Biochemist: The target is the epoxyqueuosine reductase QueH from Actinomycetota, possibly just one domain of it, and the binder is a 69-residue miniprotein.

Target: MRRLLIDACCGPCALVAMDFFRSPEYGVHWFFYNPNIHPYREYRRRLESFEELMRQEGAEYTVLPYQPEEWIRGVAFREESRCEICYRLRLRRAADFALEEGMEALTTTLFASPYQDHELIELLGRSVSRSRGLEFLAWDGRGGYRQALELARERGMYTQPYCGCLLSERERYDRSARKRED

Starting binder: MVLDMDNPADRAEYKRIIADARRRSADGKVEIRRELEPGSGNRRSRVYITYRAADGSRRQVQLRLIKSR

The predicted pose of the binder on its target:
Amino acid sequence: MRRLLIDACCGPCALVAMDFFRSPEYGVHWFFYNPNIHPYREYRRRLESFEELMRQEGAEYTVLPYQPEEWIRGVAFREESRCEICYRLRLRRAADFALEEGMEALTTTLFASPYQDHELIELLGRSVSRSRGLEFLAWDGRGGYRQALELARERGMYTQPYCGCLLSERERYDRSARKRED
Amino acid sequence: MVLDMDNPADRAEYKRIIADARRRSADGKVEIRRELEPGSGNRRSRVYITYRAADGSRRQVQLRLIKSR
């Protein structure tokens, strides 16, 4: 049985990953480190939803302290590249934890979402994992994403309206910021 | 209770505690929540092992894990 660390962004994406990685081959440990979720009340809501799923499933998981300043310091003066910085920050911390805990493999629930840059996530995930002797498991859960949102709503689970960061929240709700060139 | 995960006997005790919780769980499910202490570099954490007993009550075992190396 291989120890697999799954970096988790939210409850609904965790549902997709849980189904995809359901196998006696894997001993799964879930990892919640999301300095990119703002404001604190949104972070708490996503964390509580994730924790409730973990309780219902009888899962093993780790929650790191909420330190949004780590995201802030990373994106300052580089806001146009924020998503790459965010992926790297989260994946590197997950890879460090997996290495420290003697786990063999790493993946992320980010691959469940159609709104994420899958090629970039795979590139960065392989990079941080290889340098640490970990196998990075890329996958594609986009086909199950809509069903997972429907299931999440049926279970009373919070389904988030934006990626997580304050810039993505502005993109979601600020009509002037949502206008994009074609 | 404090377990040193660099000590083989303490690692075995950790596994035994989890196995015991699974036997006592009504549906075999056990939640294992780990909280890393800020600034400890994975060297100190608290673990909460939670399950539902046959009588419907929620039971919890709390541990501290350290790495002495």

How does the starting design sit?

Structural biologist: Every structure and every effect on binding described here is a computational prediction, not a measurement. The binder's second strand pairs with a target strand, its Ile32 and Arg34 making backbone hydrogen bonds to the target's Ala59, Tyr61 and Val63. Binder residues Glu31, Arg33 and Leu36 lay their side chains along this seam. In the binder's loops, Lys29 reaches the target's Gln56, Pro38 meets its Pro65, and Asn42 and Lys67 touch the target helix carrying Phe97, Glu100 and Glu101.

Biochemist: Each mutant alters the binder and is compared with the current lead, for now the starting design. What does Arg34→Lys do?

Structural biologist: Besides pairing with the target strand, Arg34 packs against the target's Thr62 and Phe97 and forms a salt bridge with its Glu101. The mutant is far inferior by the score, and no reliable pose emerges. Lysine keeps the charge, so arginine's reach and flat, hydrogen-bonding tip probably matter too.

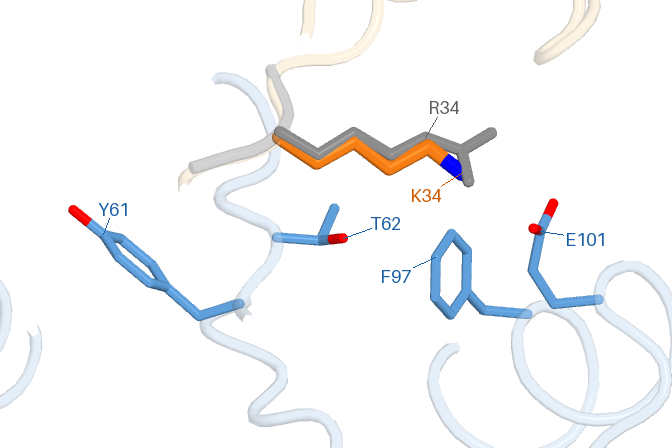
Arg34→Lys overlaid on the lead's pose near Tyr61, Thr62, Phe97 and Glu101, with the old side chain gray, the new one orange and target residues blue. Only one of the repeated predictions is pictured each time, with dashes for its possible hydrogen bonds; the description keeps to bonds found in a majority of the models.

Biochemist: And Val30→Phe?

Structural biologist: Val30 sits in a loop, just brushing the target's Gly58 and Ala59. By the score, this mutant is greatly inferior. The ring gains no real contact, while the binder's Lys29 loses its hydrogen bond to the backbone of target Gln56. The bulk may disturb the loop.

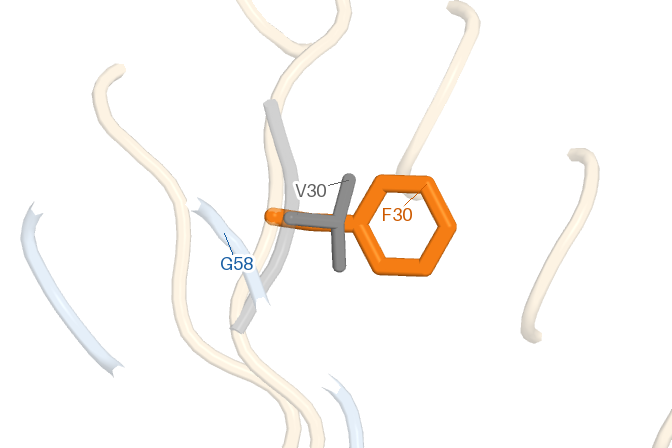
Val30→Phe beside target Gly58.

Biochemist: What about Arg33→Met?

Structural biologist: Arg33 forms a salt bridge with the target's Glu51 and rests against its Tyr61. The result is inferior by a wide margin, without a dependable placement. Methionine is long and flexible but uncharged, which suggests the salt bridge is important.

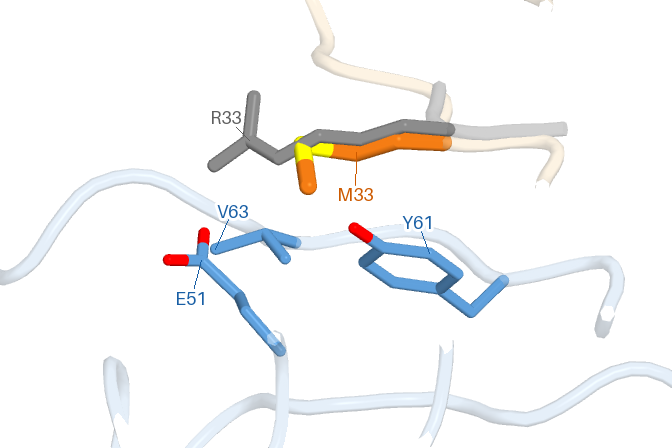
Arg33→Met overlaid on the lead's pose near target Glu51, Tyr61 and Val63.

Biochemist: Take Arg34→Thr + Lys67→Pro.

Structural biologist: Both original residues form salt bridges with the target's Glu101, and Lys67 also hydrogen-bonds to the backbone of its Glu100. The score rates the pair far inferior, and the binding mode is uncertain. Removing both positive partners of Glu101 is a plausible cause, though their shares cannot be separated.

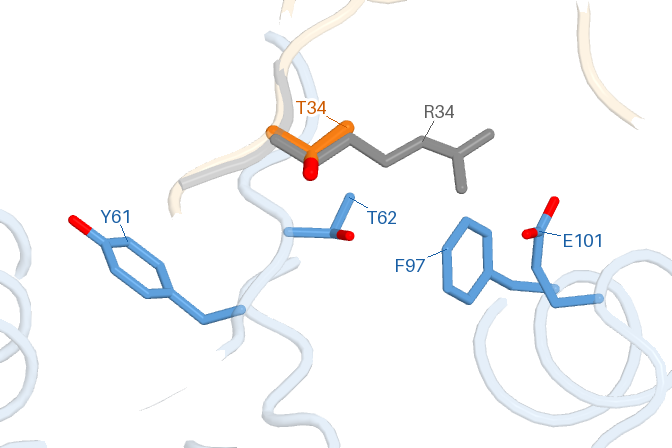
Arg34→Thr overlaid on the lead's pose near target Tyr61, Thr62, Phe97 and Glu101.

Biochemist: How does Tyr14→Asn + Ile32→Phe fare?

Structural biologist: Tyr14, in the binder's first helix, grazes the target's Glu60, while Ile32 packs against that residue and pairs with the target strand. This mutant is much inferior by the score and has no convincing pose. Losing a large helix residue or enlarging a strand residue could each upset the binder's own packing.

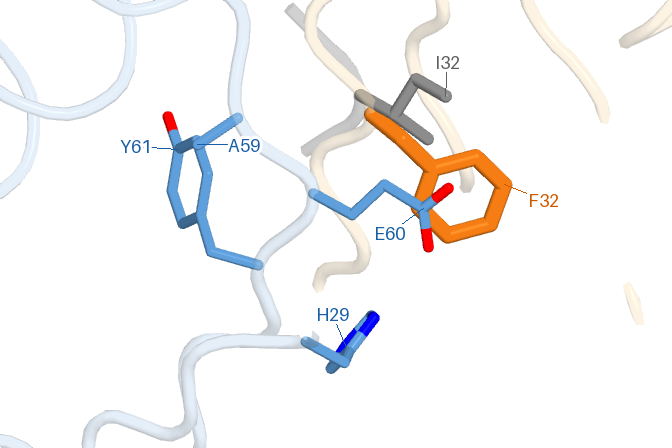
Ile32→Phe near target Ala59, Glu60 and Tyr61.

Biochemist: And Glu35→Lys + Leu36→Asp?

Structural biologist: Glu35 hardly meets the target's Val63, whereas Leu36 lies against its Thr62, Leu64 and Phe97. The mutant comes out far inferior, with no trustworthy position on the target. Aspartate would put a charge on a largely hydrophobic patch, although the neighboring charge reversal may contribute.

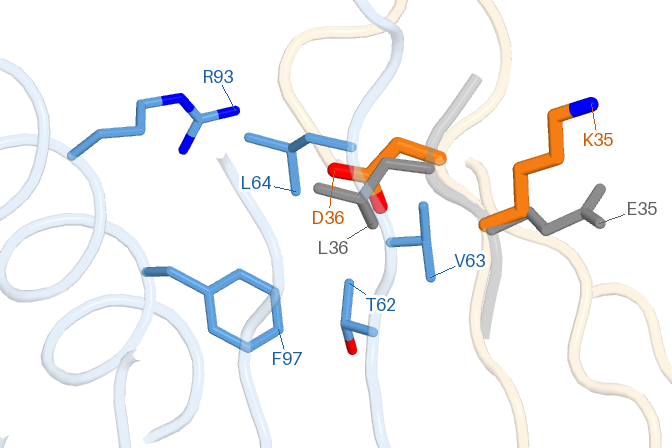
Glu35→Lys + Leu36→Asp overlaid on the lead's pose near target Thr62, Val63, Leu64 and Phe97.

Biochemist: What happens with Val30→Leu?

Structural biologist: The valine, again, only skims the target's Gly58 and Ala59. Leucine is inferior by the score, though less severely than phenylalanine. It adds no contact, and the bond from binder Lys29 to target Gln56 disappears again. This loop seems to prefer the smaller, beta-branched residue.

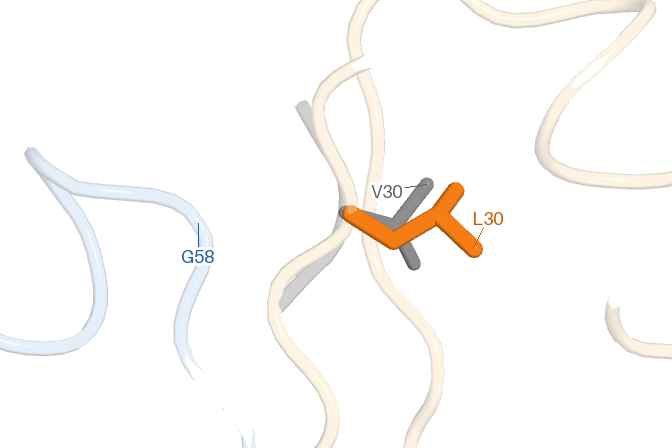
Val30→Leu beside target Gly58.

Biochemist: What of Arg33→Tyr?

Structural biologist: This replaces the arginine that engages the target's Glu51 and Tyr61. By the score it is far inferior, and the prediction cannot place it reliably. A ring might stack on Tyr61, but like methionine it offers Glu51 no positive charge.

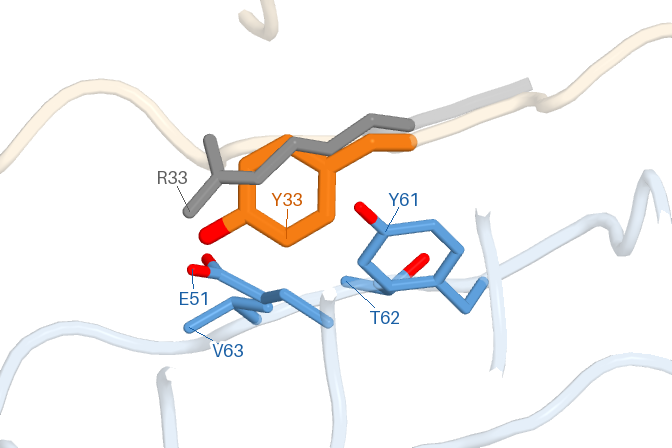
Arg33→Tyr overlaid on the lead's pose near target Glu51, Tyr61 and Val63.

Biochemist: How about Asn42→Phe?

Structural biologist: Asn42 rests against the target's Phe97 and Glu100 from a loop. The mutant is superior by the score and becomes the current lead. Phe42 keeps both contacts and extends to the target's Arg93 and Asp96. The binder's Lys67 now packs against Glu100, although its Arg34 eases away from Phe97. A broad ring probably covers this helix face better, meeting both Phe97 and the carbon stems of the charged side chains.

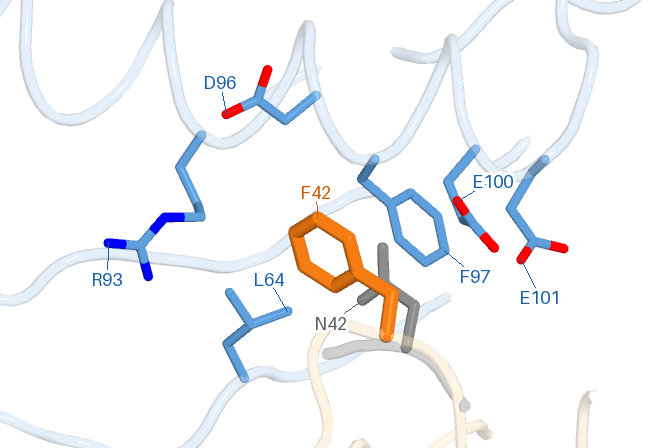
Asn42→Phe near target Arg93, Asp96, Phe97 and Glu100.

Biochemist: On that background, what does Leu36→Ile do?

Structural biologist: Leu36 contacts the target's Thr62, Leu64 and Phe97. The score rates isoleucine superior, so it joins Phe42 in the current lead. Ile36 gives up Phe97, keeps the other two and adds a backbone hydrogen bond to target Val63, while the binder's Phe42 now reaches Leu64. Beta-branched residues favor strands, which may explain the longer pairing.

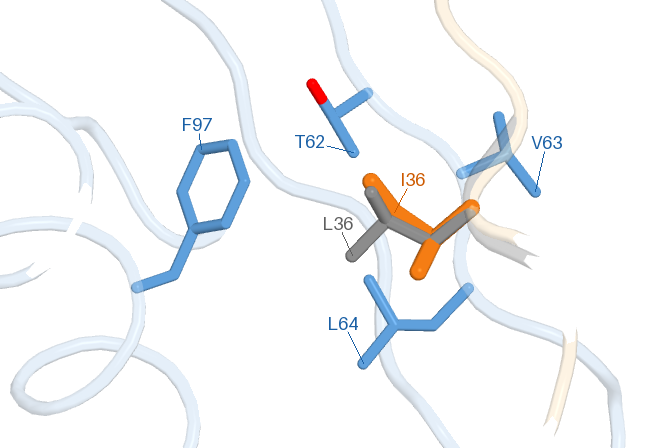
Leu36→Ile near target Thr62, Val63, Leu64 and Phe97.

Biochemist: And Arg22→Tyr + Arg46→His?

Structural biologist: Neither arginine, one in the first helix and one in the third strand, has a lasting contact with the target. Together the substitutions are superior by the score, and both enter the current lead. Tyr22 just grazes target Gly58, and His46 has no steady partner. The binder's Lys29 gains packing against target Glu57, while its Glu31 loses a salt bridge with target Arg55. These contacts do not clearly explain the gain, and neither substitution can take the credit alone.

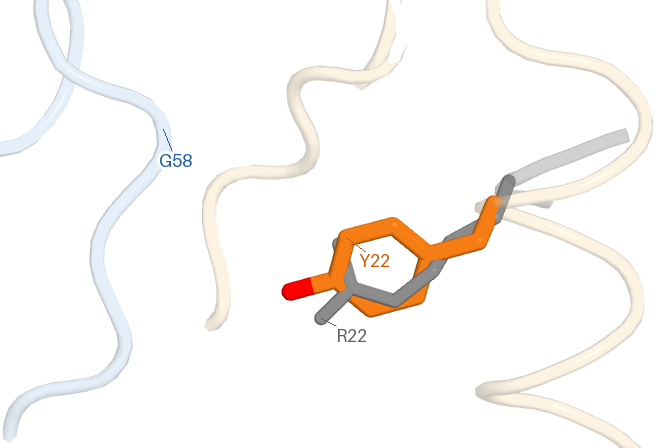
Arg22→Tyr beside target Gly58.

Biochemist: What about Arg34→His?

Structural biologist: In the current lead, Arg34 pairs with the target strand, touches Thr62 and Phe97, and bridges to Glu101. Histidine is greatly inferior by the score. The binder shifts, leaving His34 faintly touching the target's Asp140, Arg142 and Gly143. Binder Ile36 loses its bond to Val63, and Lys29 its contact with Glu57. A shorter, mostly neutral side chain apparently cannot hold the original arrangement.

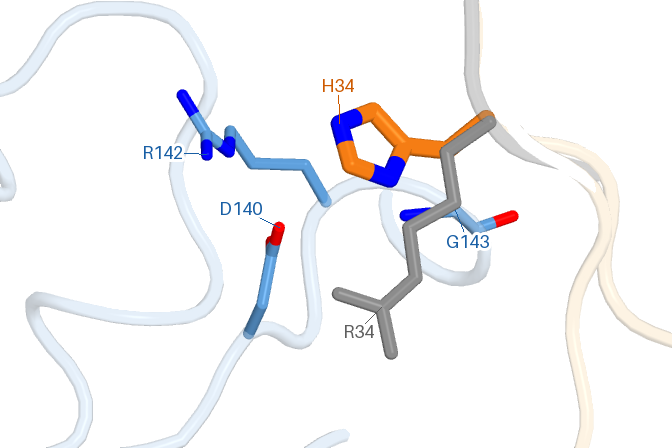
Arg34→His near target Asp140, Arg142 and Gly143, with the earlier binder overlaid on the new pose.

Biochemist: How does Arg34→Val + Glu35→Arg turn out?

Structural biologist: Arg34 has those same contacts, and Glu35 only brushes target Val63. The mutant scores as far inferior and adopts a different pose. Val34 packs against and backbone-bonds to target Tyr61, while Arg35 takes over the Glu101 salt bridge but approaches the target's like-charged Arg3. An arginine one position along seems to be no replacement, perhaps because neighboring strand side chains point opposite ways.

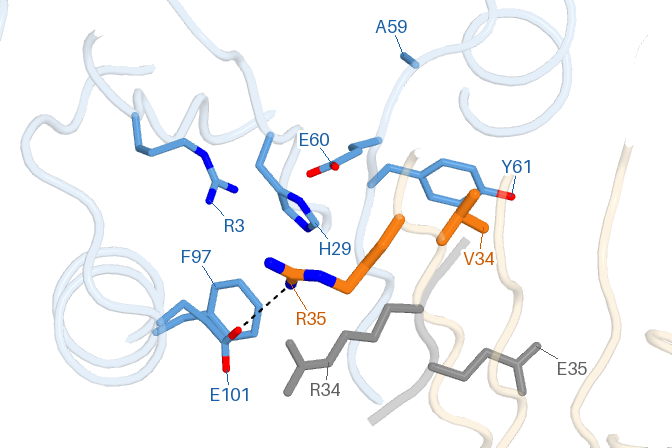
Arg34→Val + Glu35→Arg near target Arg3, Tyr61 and Glu101.

Biochemist: Consider Tyr22→Asn + Phe42→Val.

Structural biologist: Tyr22 skims target Gly58, and Phe42 spans the target's Leu64, Arg93, Asp96, Phe97 and Glu100. The score puts this mutant far below the current lead. Asn22 has no steady contact, and Val42 keeps only Phe97 and Glu100. The smaller footprint is a likely cause, though the helix substitution may also cost something.

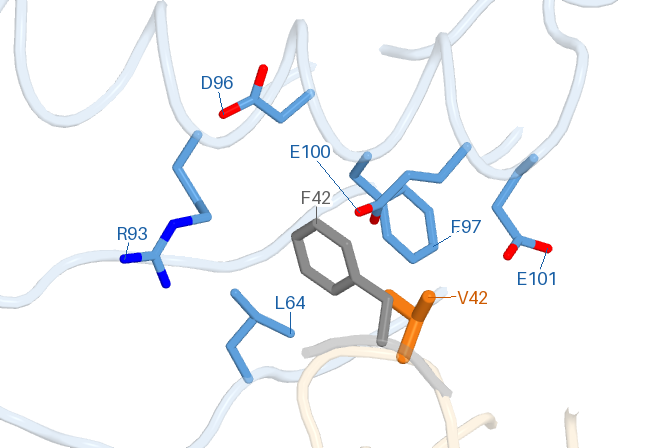
Phe42→Val near target Leu64, Arg93, Asp96, Phe97 and Glu100.

Biochemist: And Ile32→Lys + Phe42→Gln?

Structural biologist: Ile32 pairs with the target's Ala59 and Tyr61 and packs against its Glu60, while Phe42 covers the patch around Phe97. The combination is much inferior by the score, and its pose is unresolved. Both hydrophobic side chains become polar, so either loss could be responsible.

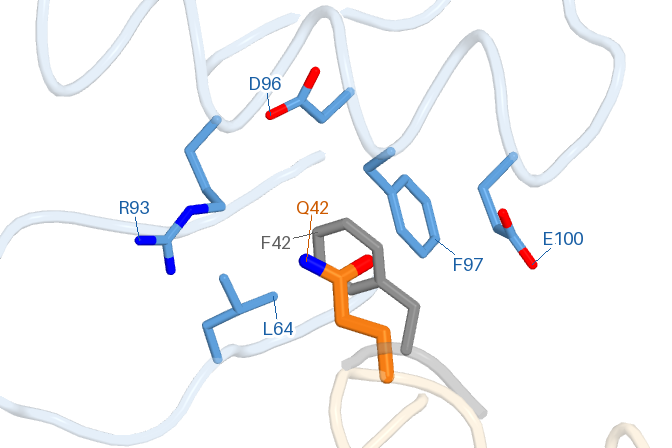
Phe42→Gln overlaid on the lead's pose near target Leu64, Arg93, Asp96, Phe97 and Glu100.

Biochemist: What does Phe42→Leu do?

Structural biologist: The ring stretches from the target's Leu64 across the neighboring helix. By the score, leucine is inferior. It retains only target Phe97, and the binder's Lys29 loses its packing against target Glu57. This single substitution suggests that hydrophobicity is not enough and that the ring's breadth counts.

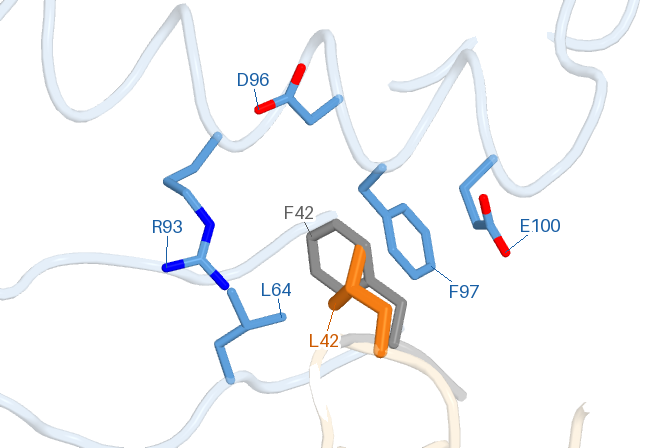
Phe42→Leu near target Leu64, Arg93, Asp96, Phe97 and Glu100.

Biochemist: And Arg33→Phe + Arg34→Gln?

Structural biologist: These arginines form salt bridges with the target's Glu51 and Glu101, respectively, and pack along its strand. The mutant is far inferior by the score, with no credible pose. Both charges are gone, and the result agrees with the single substitutions at each position.

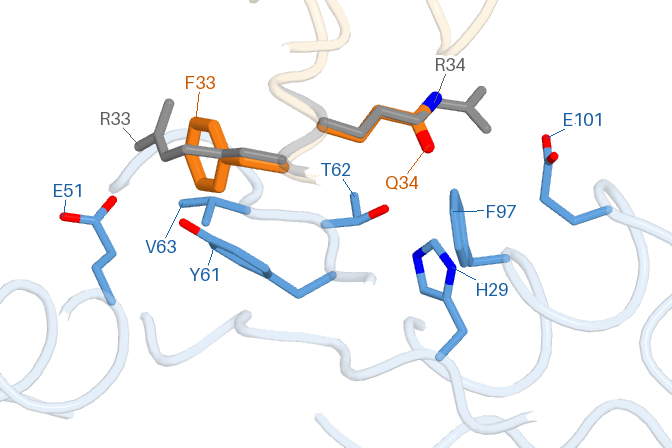
Arg33→Phe + Arg34→Gln overlaid on the lead's pose near target Glu51, Tyr61, Phe97 and Glu101.

Biochemist: Which design is best overall?

Structural biologist: The one carrying Arg22→Tyr + Leu36→Ile + Asn42→Phe + Arg46→His. It is far superior to the start by the score, and its interface is predicted with confidence.

Final binder: MVLDMDNPADRAEYKRIIADAYRRSADGKVEIRREIEPGSGFRRSHVYITYRAADGSRRQVQLRLIKSR

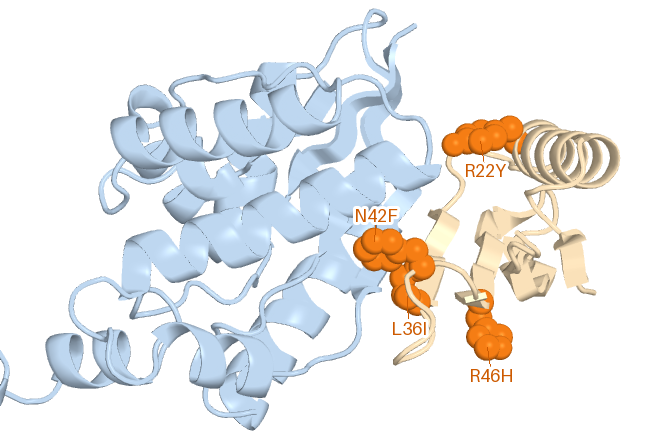
The final complex, with the target pale blue, the binder pale orange and the side chains that differ from the start as orange spheres.

Biochemist: So what does this target want from a binder?

Structural biologist: The predictions favor a strand that pairs with the target's Ala59, Tyr61 and Val63 through binder positions 32, 34 and 36. They favor arginine at 33 for the target's Glu51, and at 34 for its Glu101, where even lysine falls short. Position 36 does best with hydrophobic, beta-branched isoleucine against the target's Thr62 and Leu64. Position 42 does best with a broad aromatic ring over the target's Leu64, Phe97 and surrounding helix.

The binder's Ile32 and Lys67 look worth keeping, although they change only alongside other substitutions, and Tyr22 and His46 are supported only as a pair. The predictions argue against replacing either strand arginine, enlarging Val30 or shrinking Phe42, and, less certainly, against putting a charge at position 32 or 36.